# Editing a nanobody against a GNAT family acetyltransferase

Target, a GNAT family acetyltransferase from Bacillota: MIERVLPFQFIKKSPLYGSYQGMNYRVTEMKGQLEVCTFPGPFAFWHTPEEKKTYQYFDYTEEGYEQAIQYLNEAWEAKDWR

Starting binder, a 126-residue nanobody: QVQLVESGGGLVQAGGSLRLSCAASGRTFSINLMGWFRQAQGKEREFVATIDTRDGDTYYTNSVKGRFTISRDDATNTVYLQMNSLKPEDTAIYYCAAYELPDEDSPYPSTLKVYWGQGTQVTVSS

The site on the target includes a hydrophobic stretch (Val5, Leu6, Pro7), a helix bearing Phe10 and Lys13, a strand from Leu16 to Ser19, and a loop around Phe43. Residues belong to the binder unless marked as the target's, and numbering is sequential along each chain, not by an antibody scheme.

All structures, and the binding effects judged from them, are computed rather than measured. Each mutant is made from and compared with the reference, the best design so far.

## 1. Y99F and P107E

Q: What do Y99F and P107E, both in CDR3, do to the starting design?

A: The pair is predicted to be advantageous and becomes the reference. Tyr99 touched target Leu6 and hydrogen-bonded to the backbone of target Val5; Phe99 gives up that bond but lies against target Val5, Leu6 and Pro7. Glu107 keeps proline's contacts with target Ala44 and His47 and adds target Phe43. Arg54 also loses a like-charge encounter with target Lys13. Neither edit can be credited alone.

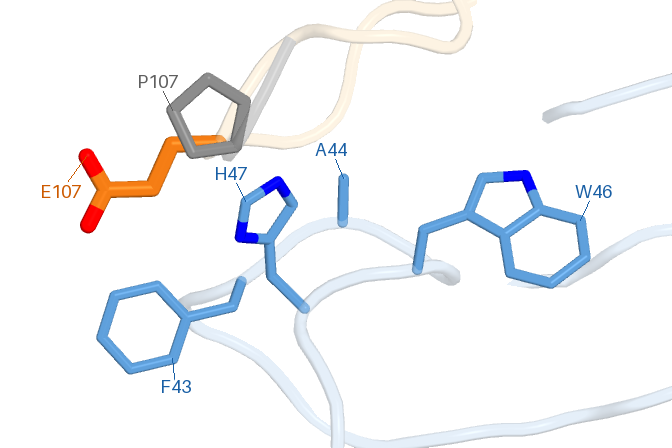
P107E beside target Phe43, Ala44, Trp46 and His47, with the old side chain gray, the new one orange and target residues blue. The close-ups each come from a single predicted structure, whose polar contacts are dashed; a bond that most other predictions lack is treated as absent in the text.

## 2. E104I

Q: How does E104I in CDR3 fare?

A: It is predicted to be tolerated, and the reference stays. Isoleucine rests against target Tyr17 as glutamate did, so the charge seems unimportant here.

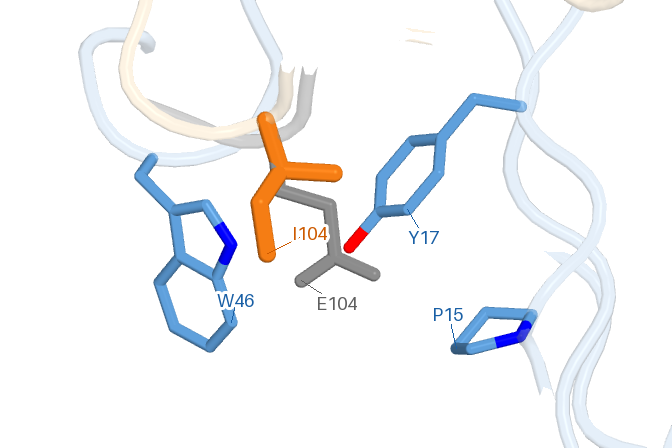
E104I with target Pro15, Tyr17 and Trp46.

## 3. D57K and F99M

Q: What follows from D57K in CDR2 with F99M in CDR3?

A: Predicted affinity decreases, and both edits are dropped. Asp57 formed a salt bridge with target Lys13, and Phe99 covered the hydrophobic stretch. Lysine could repel target Lys13, and methionine lacks a rigid ring, but the mutant cannot be placed reliably and either edit could be responsible.

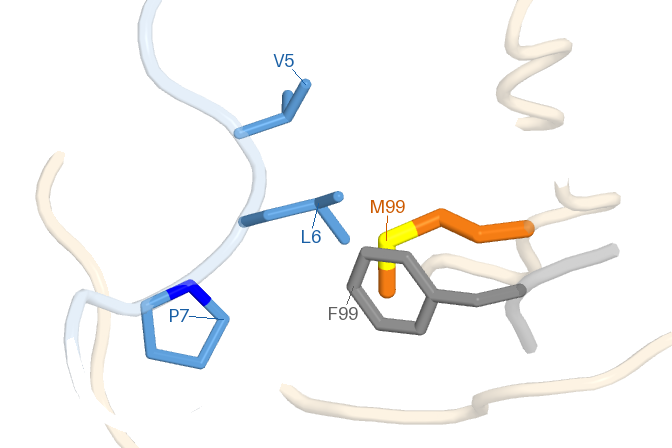
F99M with target Val5, Leu6 and Pro7.

## 4. F99V

Q: What is the effect of F99V?

A: It is predicted to be harmless, leaving the reference in place. Valine only grazes target Leu6, where phenylalanine spanned target Val5 to Pro7. New contacts may compensate: Phe37 meets target Val5, Tyr59 meets target Pro7, and Arg45 forms a salt bridge with target Glu3.

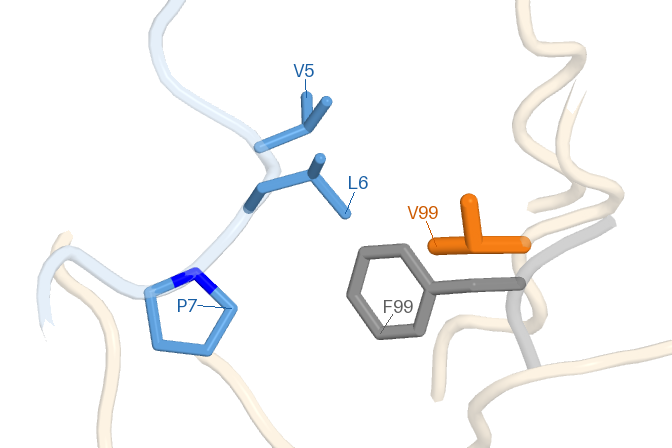
F99V with target Val5, Leu6 and Pro7.

## 5. D55S and F99A

Q: How does D55S in CDR2 combine with F99A?

A: The mutant scores far below the reference and is discarded. Serine cannot make Asp55's salt bridge with target Lys13, and alanine offers the hydrophobic stretch little surface. Either loss may matter, but the modelled complex is too uncertain to show new contacts.

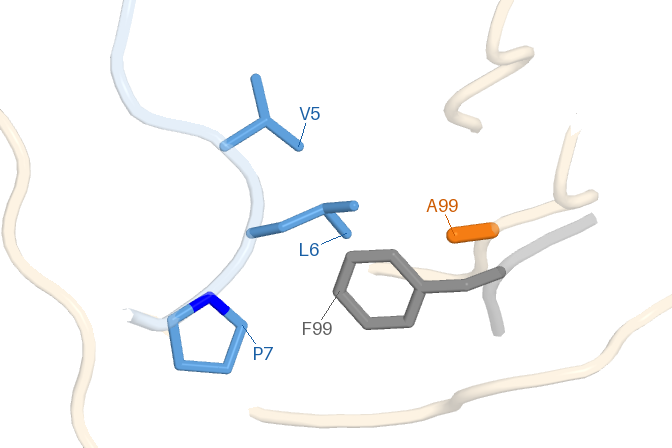
F99A with target Val5, Leu6 and Pro7.

## 6. D52L

Q: What happens with D52L in CDR2?

A: This edit is predicted to be harmful and is not kept. Leucine touches target Lys13 but cannot replace aspartate's salt bridge, a likely cause of the decline. Tyr59 also loses target Phe10, and Leu112 loses target Leu16.

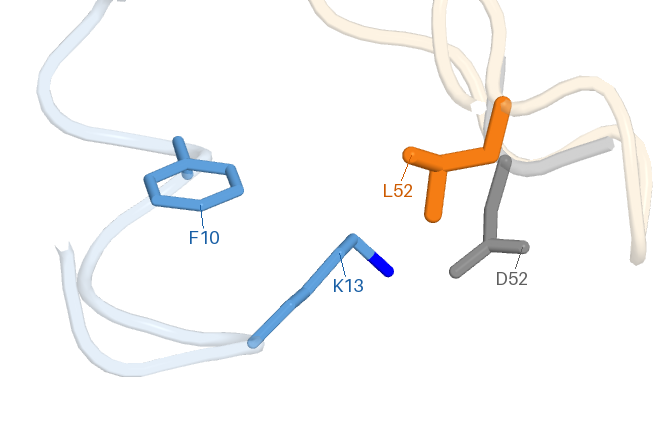
D52L with target Phe10 and Lys13.

## 7. T111K

Q: How does T111K in CDR3 compare?

A: It scores level with the reference and is set aside. Lysine lies along target Gly18 and Ser19 as threonine did, with no salt bridge for its new charge. Tyr59 loses target Phe10 at no evident cost.

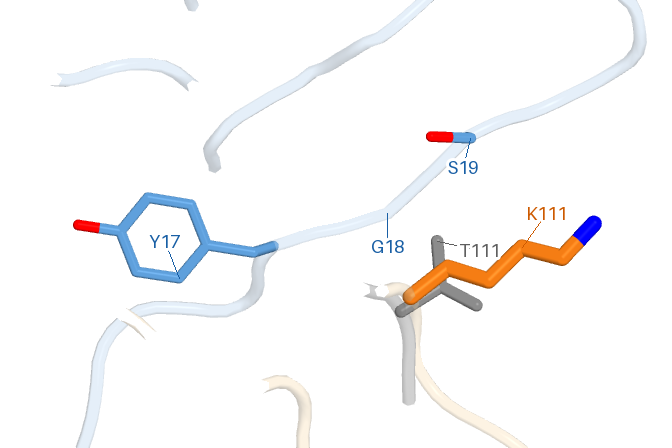
T111K with target Tyr17, Gly18 and Ser19.

## 8. D57V and Y108Q

Q: What comes of D57V together with Y108Q in CDR3?

A: The pair is predicted to be tolerated, and the reference stands. Val57 gives up the salt bridge and only brushes target Lys13. Gln108 trades tyrosine's contact with target Phe43 for glancing ones with target Pro42 and Ala44, and Glu107 also loses target Phe43. A new hydrogen bond from Tyr59 to target Lys13 may offset these losses.

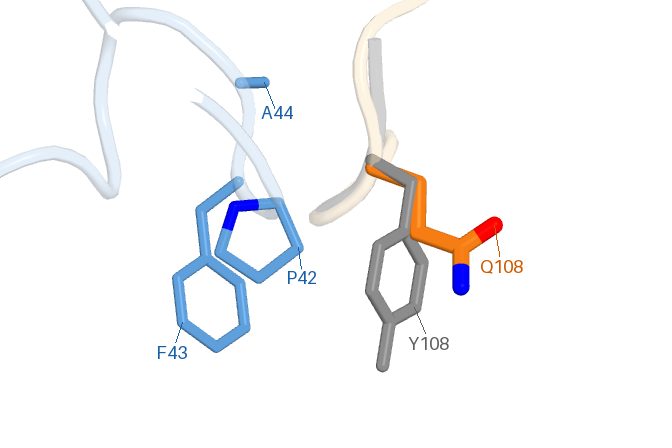
Y108Q with target Pro42, Phe43 and Ala44.

## 9. L112I

Q: What does L112I in CDR3 do?

A: Predicted affinity holds steady, so leucine stays. Isoleucine keeps the hydrophobic contacts with target Leu6 and Leu16, although the backbone hydrogen bond with target Tyr17 disappears. Either isomer seems to suit this nonpolar patch.

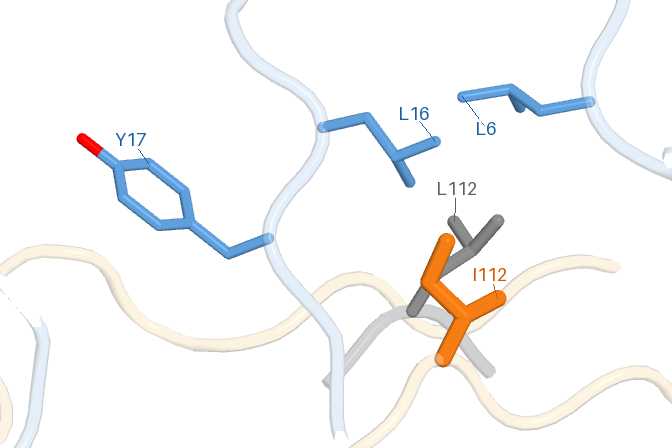
L112I with target Leu6, Leu16 and Tyr17.

## 10. S106N

Q: What is the outcome of S106N in CDR3?

A: It is predicted to be harmless and is not adopted. Both serine and asparagine only skim target Ala44 and His47, probably too lightly to matter.

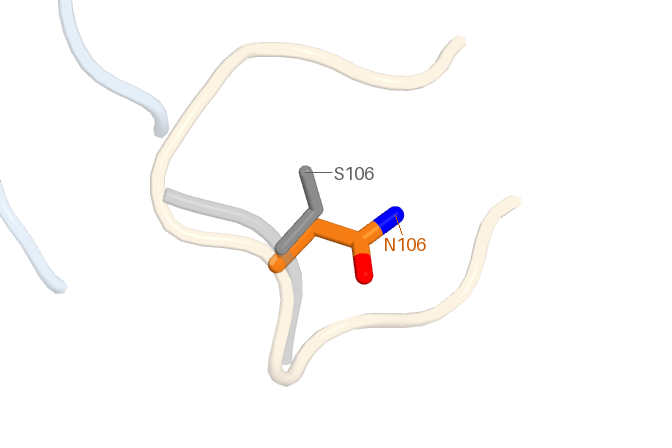
S106N, with no target residue close enough to be drawn.

## 11. E107M

Q: How does E107M fare?

A: The mutant scores about the same, and glutamate remains. Methionine keeps the contacts with target Phe43 and His47 and the backbone hydrogen bond with target Ala44. That bond needs no particular side chain, and the charge appears dispensable.

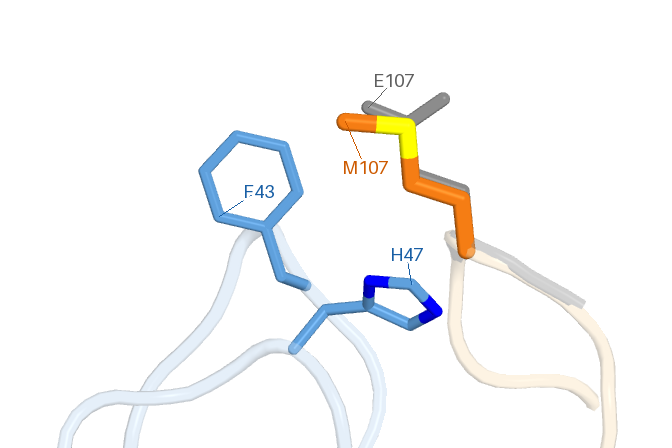
E107M with target Phe43 and His47.

## 12. D52E and D57G

Q: What results from D52E and D57G in CDR2?

A: The mutant is expected to be a weaker binder and is dropped. Glu52 preserves the salt bridge with target Lys13, while Gly57 loses its own and makes no stable contact. Tyr59 gains target Lys13, and Leu112 loses target Leu16. The longer acid or glycine's flexibility may unsettle the loop; the two cannot be separated here.

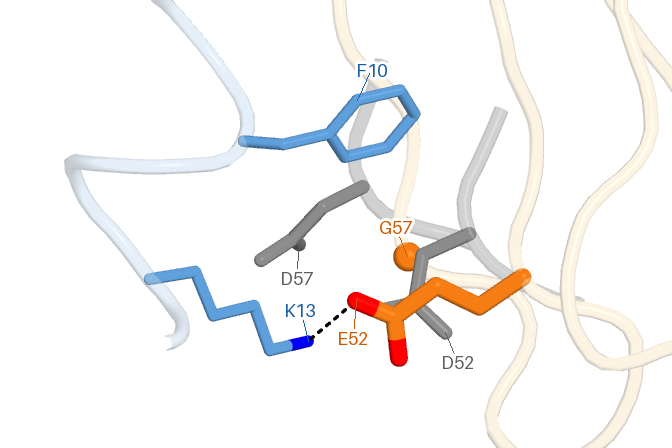
D52E and D57G with target Phe10 and Lys13.

## 13. L101F

Q: What is the effect of L101F in CDR3?

A: Predicted affinity increases, and this mutant becomes the reference. Leucine touched only target Phe10, whereas phenylalanine also reaches target Leu6 and Ser14. The broader ring probably fills this largely nonpolar space more completely.

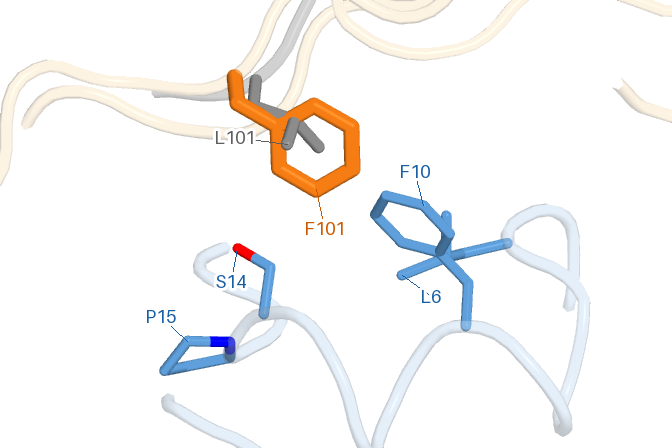
L101F with target Leu6, Phe10, Ser14 and Pro15.

## 14. L33T and Y108F

Q: How does L33T in CDR1 combine with Y108F?

A: The pair is predicted to be very damaging and is discarded. Thr33 still touches target Phe10, and Phe108 still touches target Phe43. Ser106 gains a hydrogen bond involving the backbone with target His47, while Phe99 loses target Pro7. These shifts hardly explain so large a drop, though smaller, more polar threonine may cover target Phe10 less well than leucine.

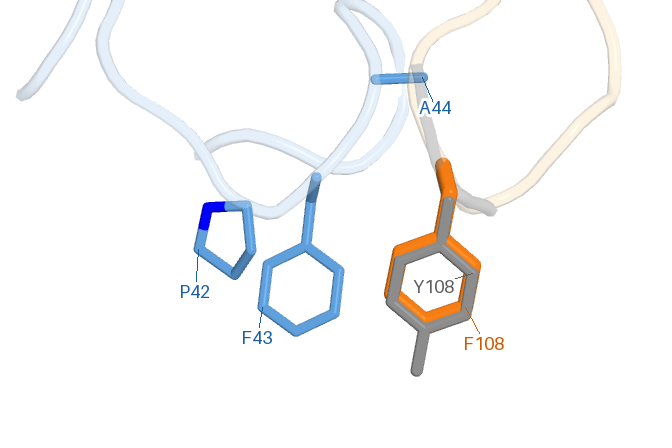
Y108F with target Pro42, Phe43 and Ala44.

## 15. D52Q

Q: What happens with D52Q?

A: It is expected to give a much weaker binder, so aspartate stays. Glutamine keeps contact with target Phe10 but replaces the salt bridge to target Lys13 with a hydrogen bond; Phe99 also loses target Pro7. Together with the Leu52 and Glu52 mutants, this suggests that a short, charged side chain fits best.

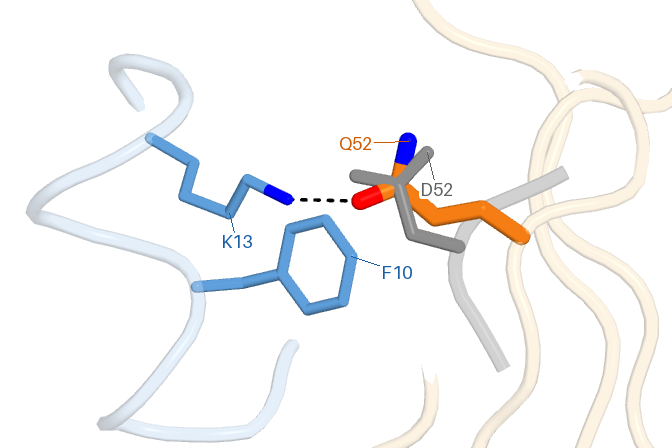
D52Q with target Phe10 and Lys13.

## 16. S106D

Q: What does S106D do?

A: It is predicted to be tolerated, and the reference is unchanged. Like serine, aspartate sits at the fringe of target Ala44 and His47, where its charge finds no clear partner.

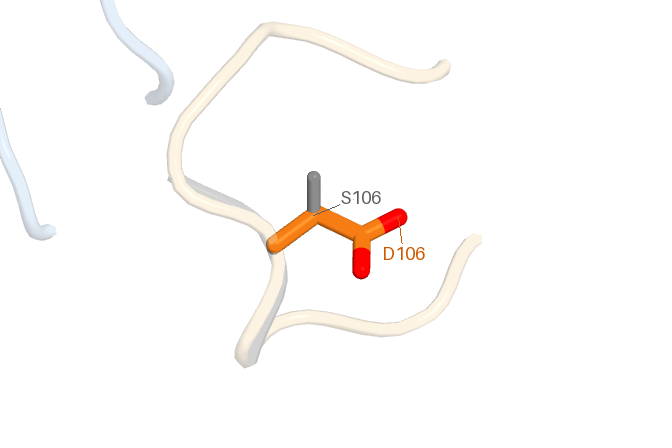
S106D, with no target residue near enough to appear.

## 17. Y59L

Q: How does Y59L in CDR2 compare?

A: It scores below the reference and is not kept. Leucine still meets target Gln9 and Phe10, but Phe99 loses target Pro7 and Leu112 loses target Leu6. Tyrosine's flat ring and hydroxyl may seat the binder better against the helix.

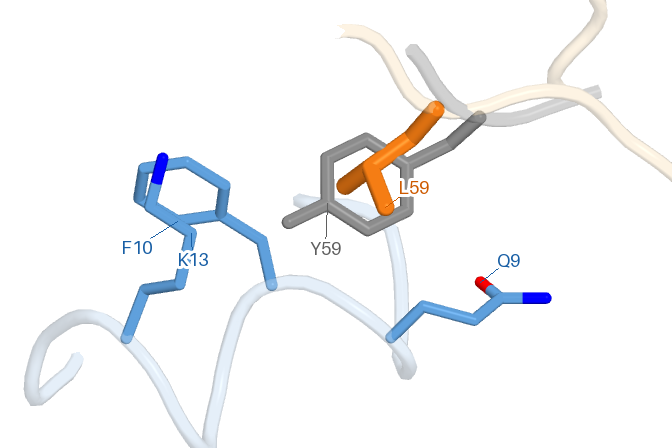
Y59L with target Gln9, Phe10 and Lys13.

## 18. Y108F

Q: What is the outcome of Y108F alone?

A: It is predicted to be harmless, and tyrosine is retained. Either ring rests on target Phe43, so the hydroxyl seems unnecessary. This points to L33T, alone or in combination, as the cause of the large drop in mutant 14.

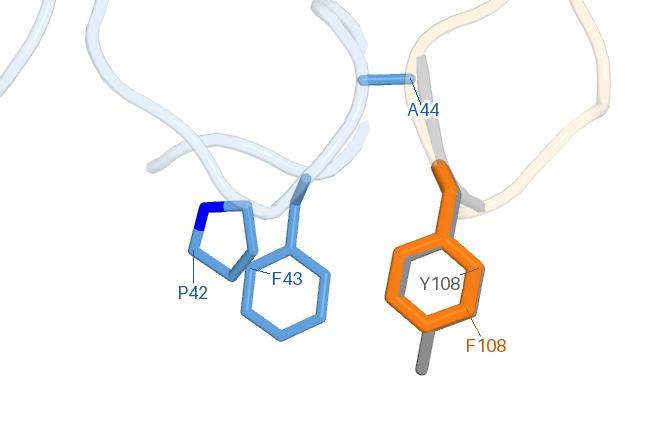
Y108F with target Pro42, Phe43 and Ala44.

## 19. P109V

Q: How does P109V in CDR3 fare?

A: Predicted affinity increases greatly, making this the reference. Proline touched target Asn24, Pro42, Phe43 and Ala44. Valine keeps only target Asn24 from that packing but forms a backbone hydrogen bond with target Pro42. Unlike proline, it has a backbone NH to donate, which probably explains the gain. Tyr108 also gains target Pro42, while Phe99 loses target Pro7 even as the design improves.

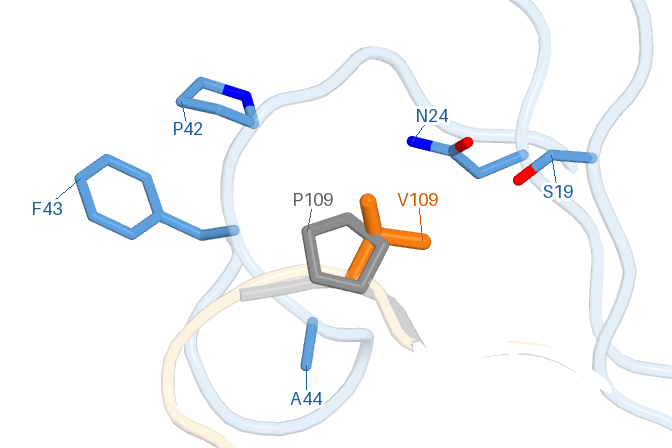
P109V with target Ser19, Asn24, Pro42, Phe43 and Ala44.

## The final design

Mutant 19 is the best overall. It carries Y99F, L101F, P107E and P109V, and scores far above the start with a confidently predicted interface.

Final sequence: QVQLVESGGGLVQAGGSLRLSCAASGRTFSINLMGWFRQAQGKEREFVATIDTRDGDTYYTNSVKGRFTISRDDATNTVYLQMNSLKPEDTAIYYCAAFEFPDEDSEYVSTLKVYWGQGTQVTVSS

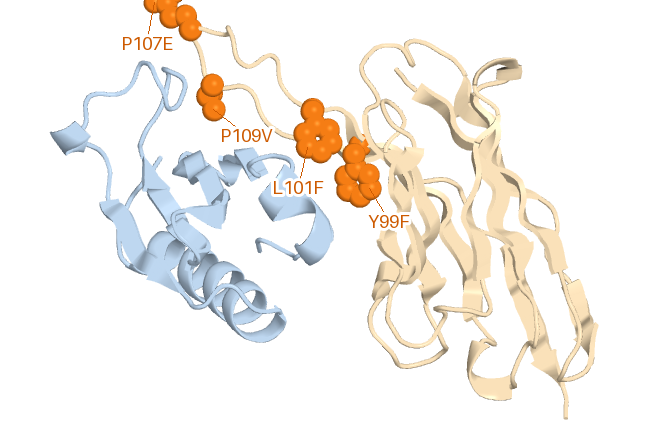
The final complex, with the target pale blue, the binder pale orange and the side chains that differ from the start as orange spheres.

## What this target wants from a binder

Around target Lys13, the predictions favor aspartates at binder positions 52, 55 and 57. Asp52 has the clearest support, since neutral replacements score lower even on their own. The other two were changed only in pairs, and a mutant with Val57 is tolerated.

Around target Phe10 and the hydrophobic stretch, they favor substantial nonpolar or aromatic side chains: Leu33, Tyr59 and especially Phe101. Position 99 accepts phenylalanine or valine, and 112 leucine or isoleucine.

At the target's Pro42 to Ala44 loop, they favor backbone pairing through positions 107 and 109, with valine over proline at 109. The side chains tried at 104, 106, 108 and 111, and methionine at 107, make little difference.

The predictions argue against neutralizing Asp52, replacing Tyr59 with leucine and, less directly, putting threonine at 33. The combinations D57K with F99M, D55S with F99A, and D52E with D57G are also best avoided.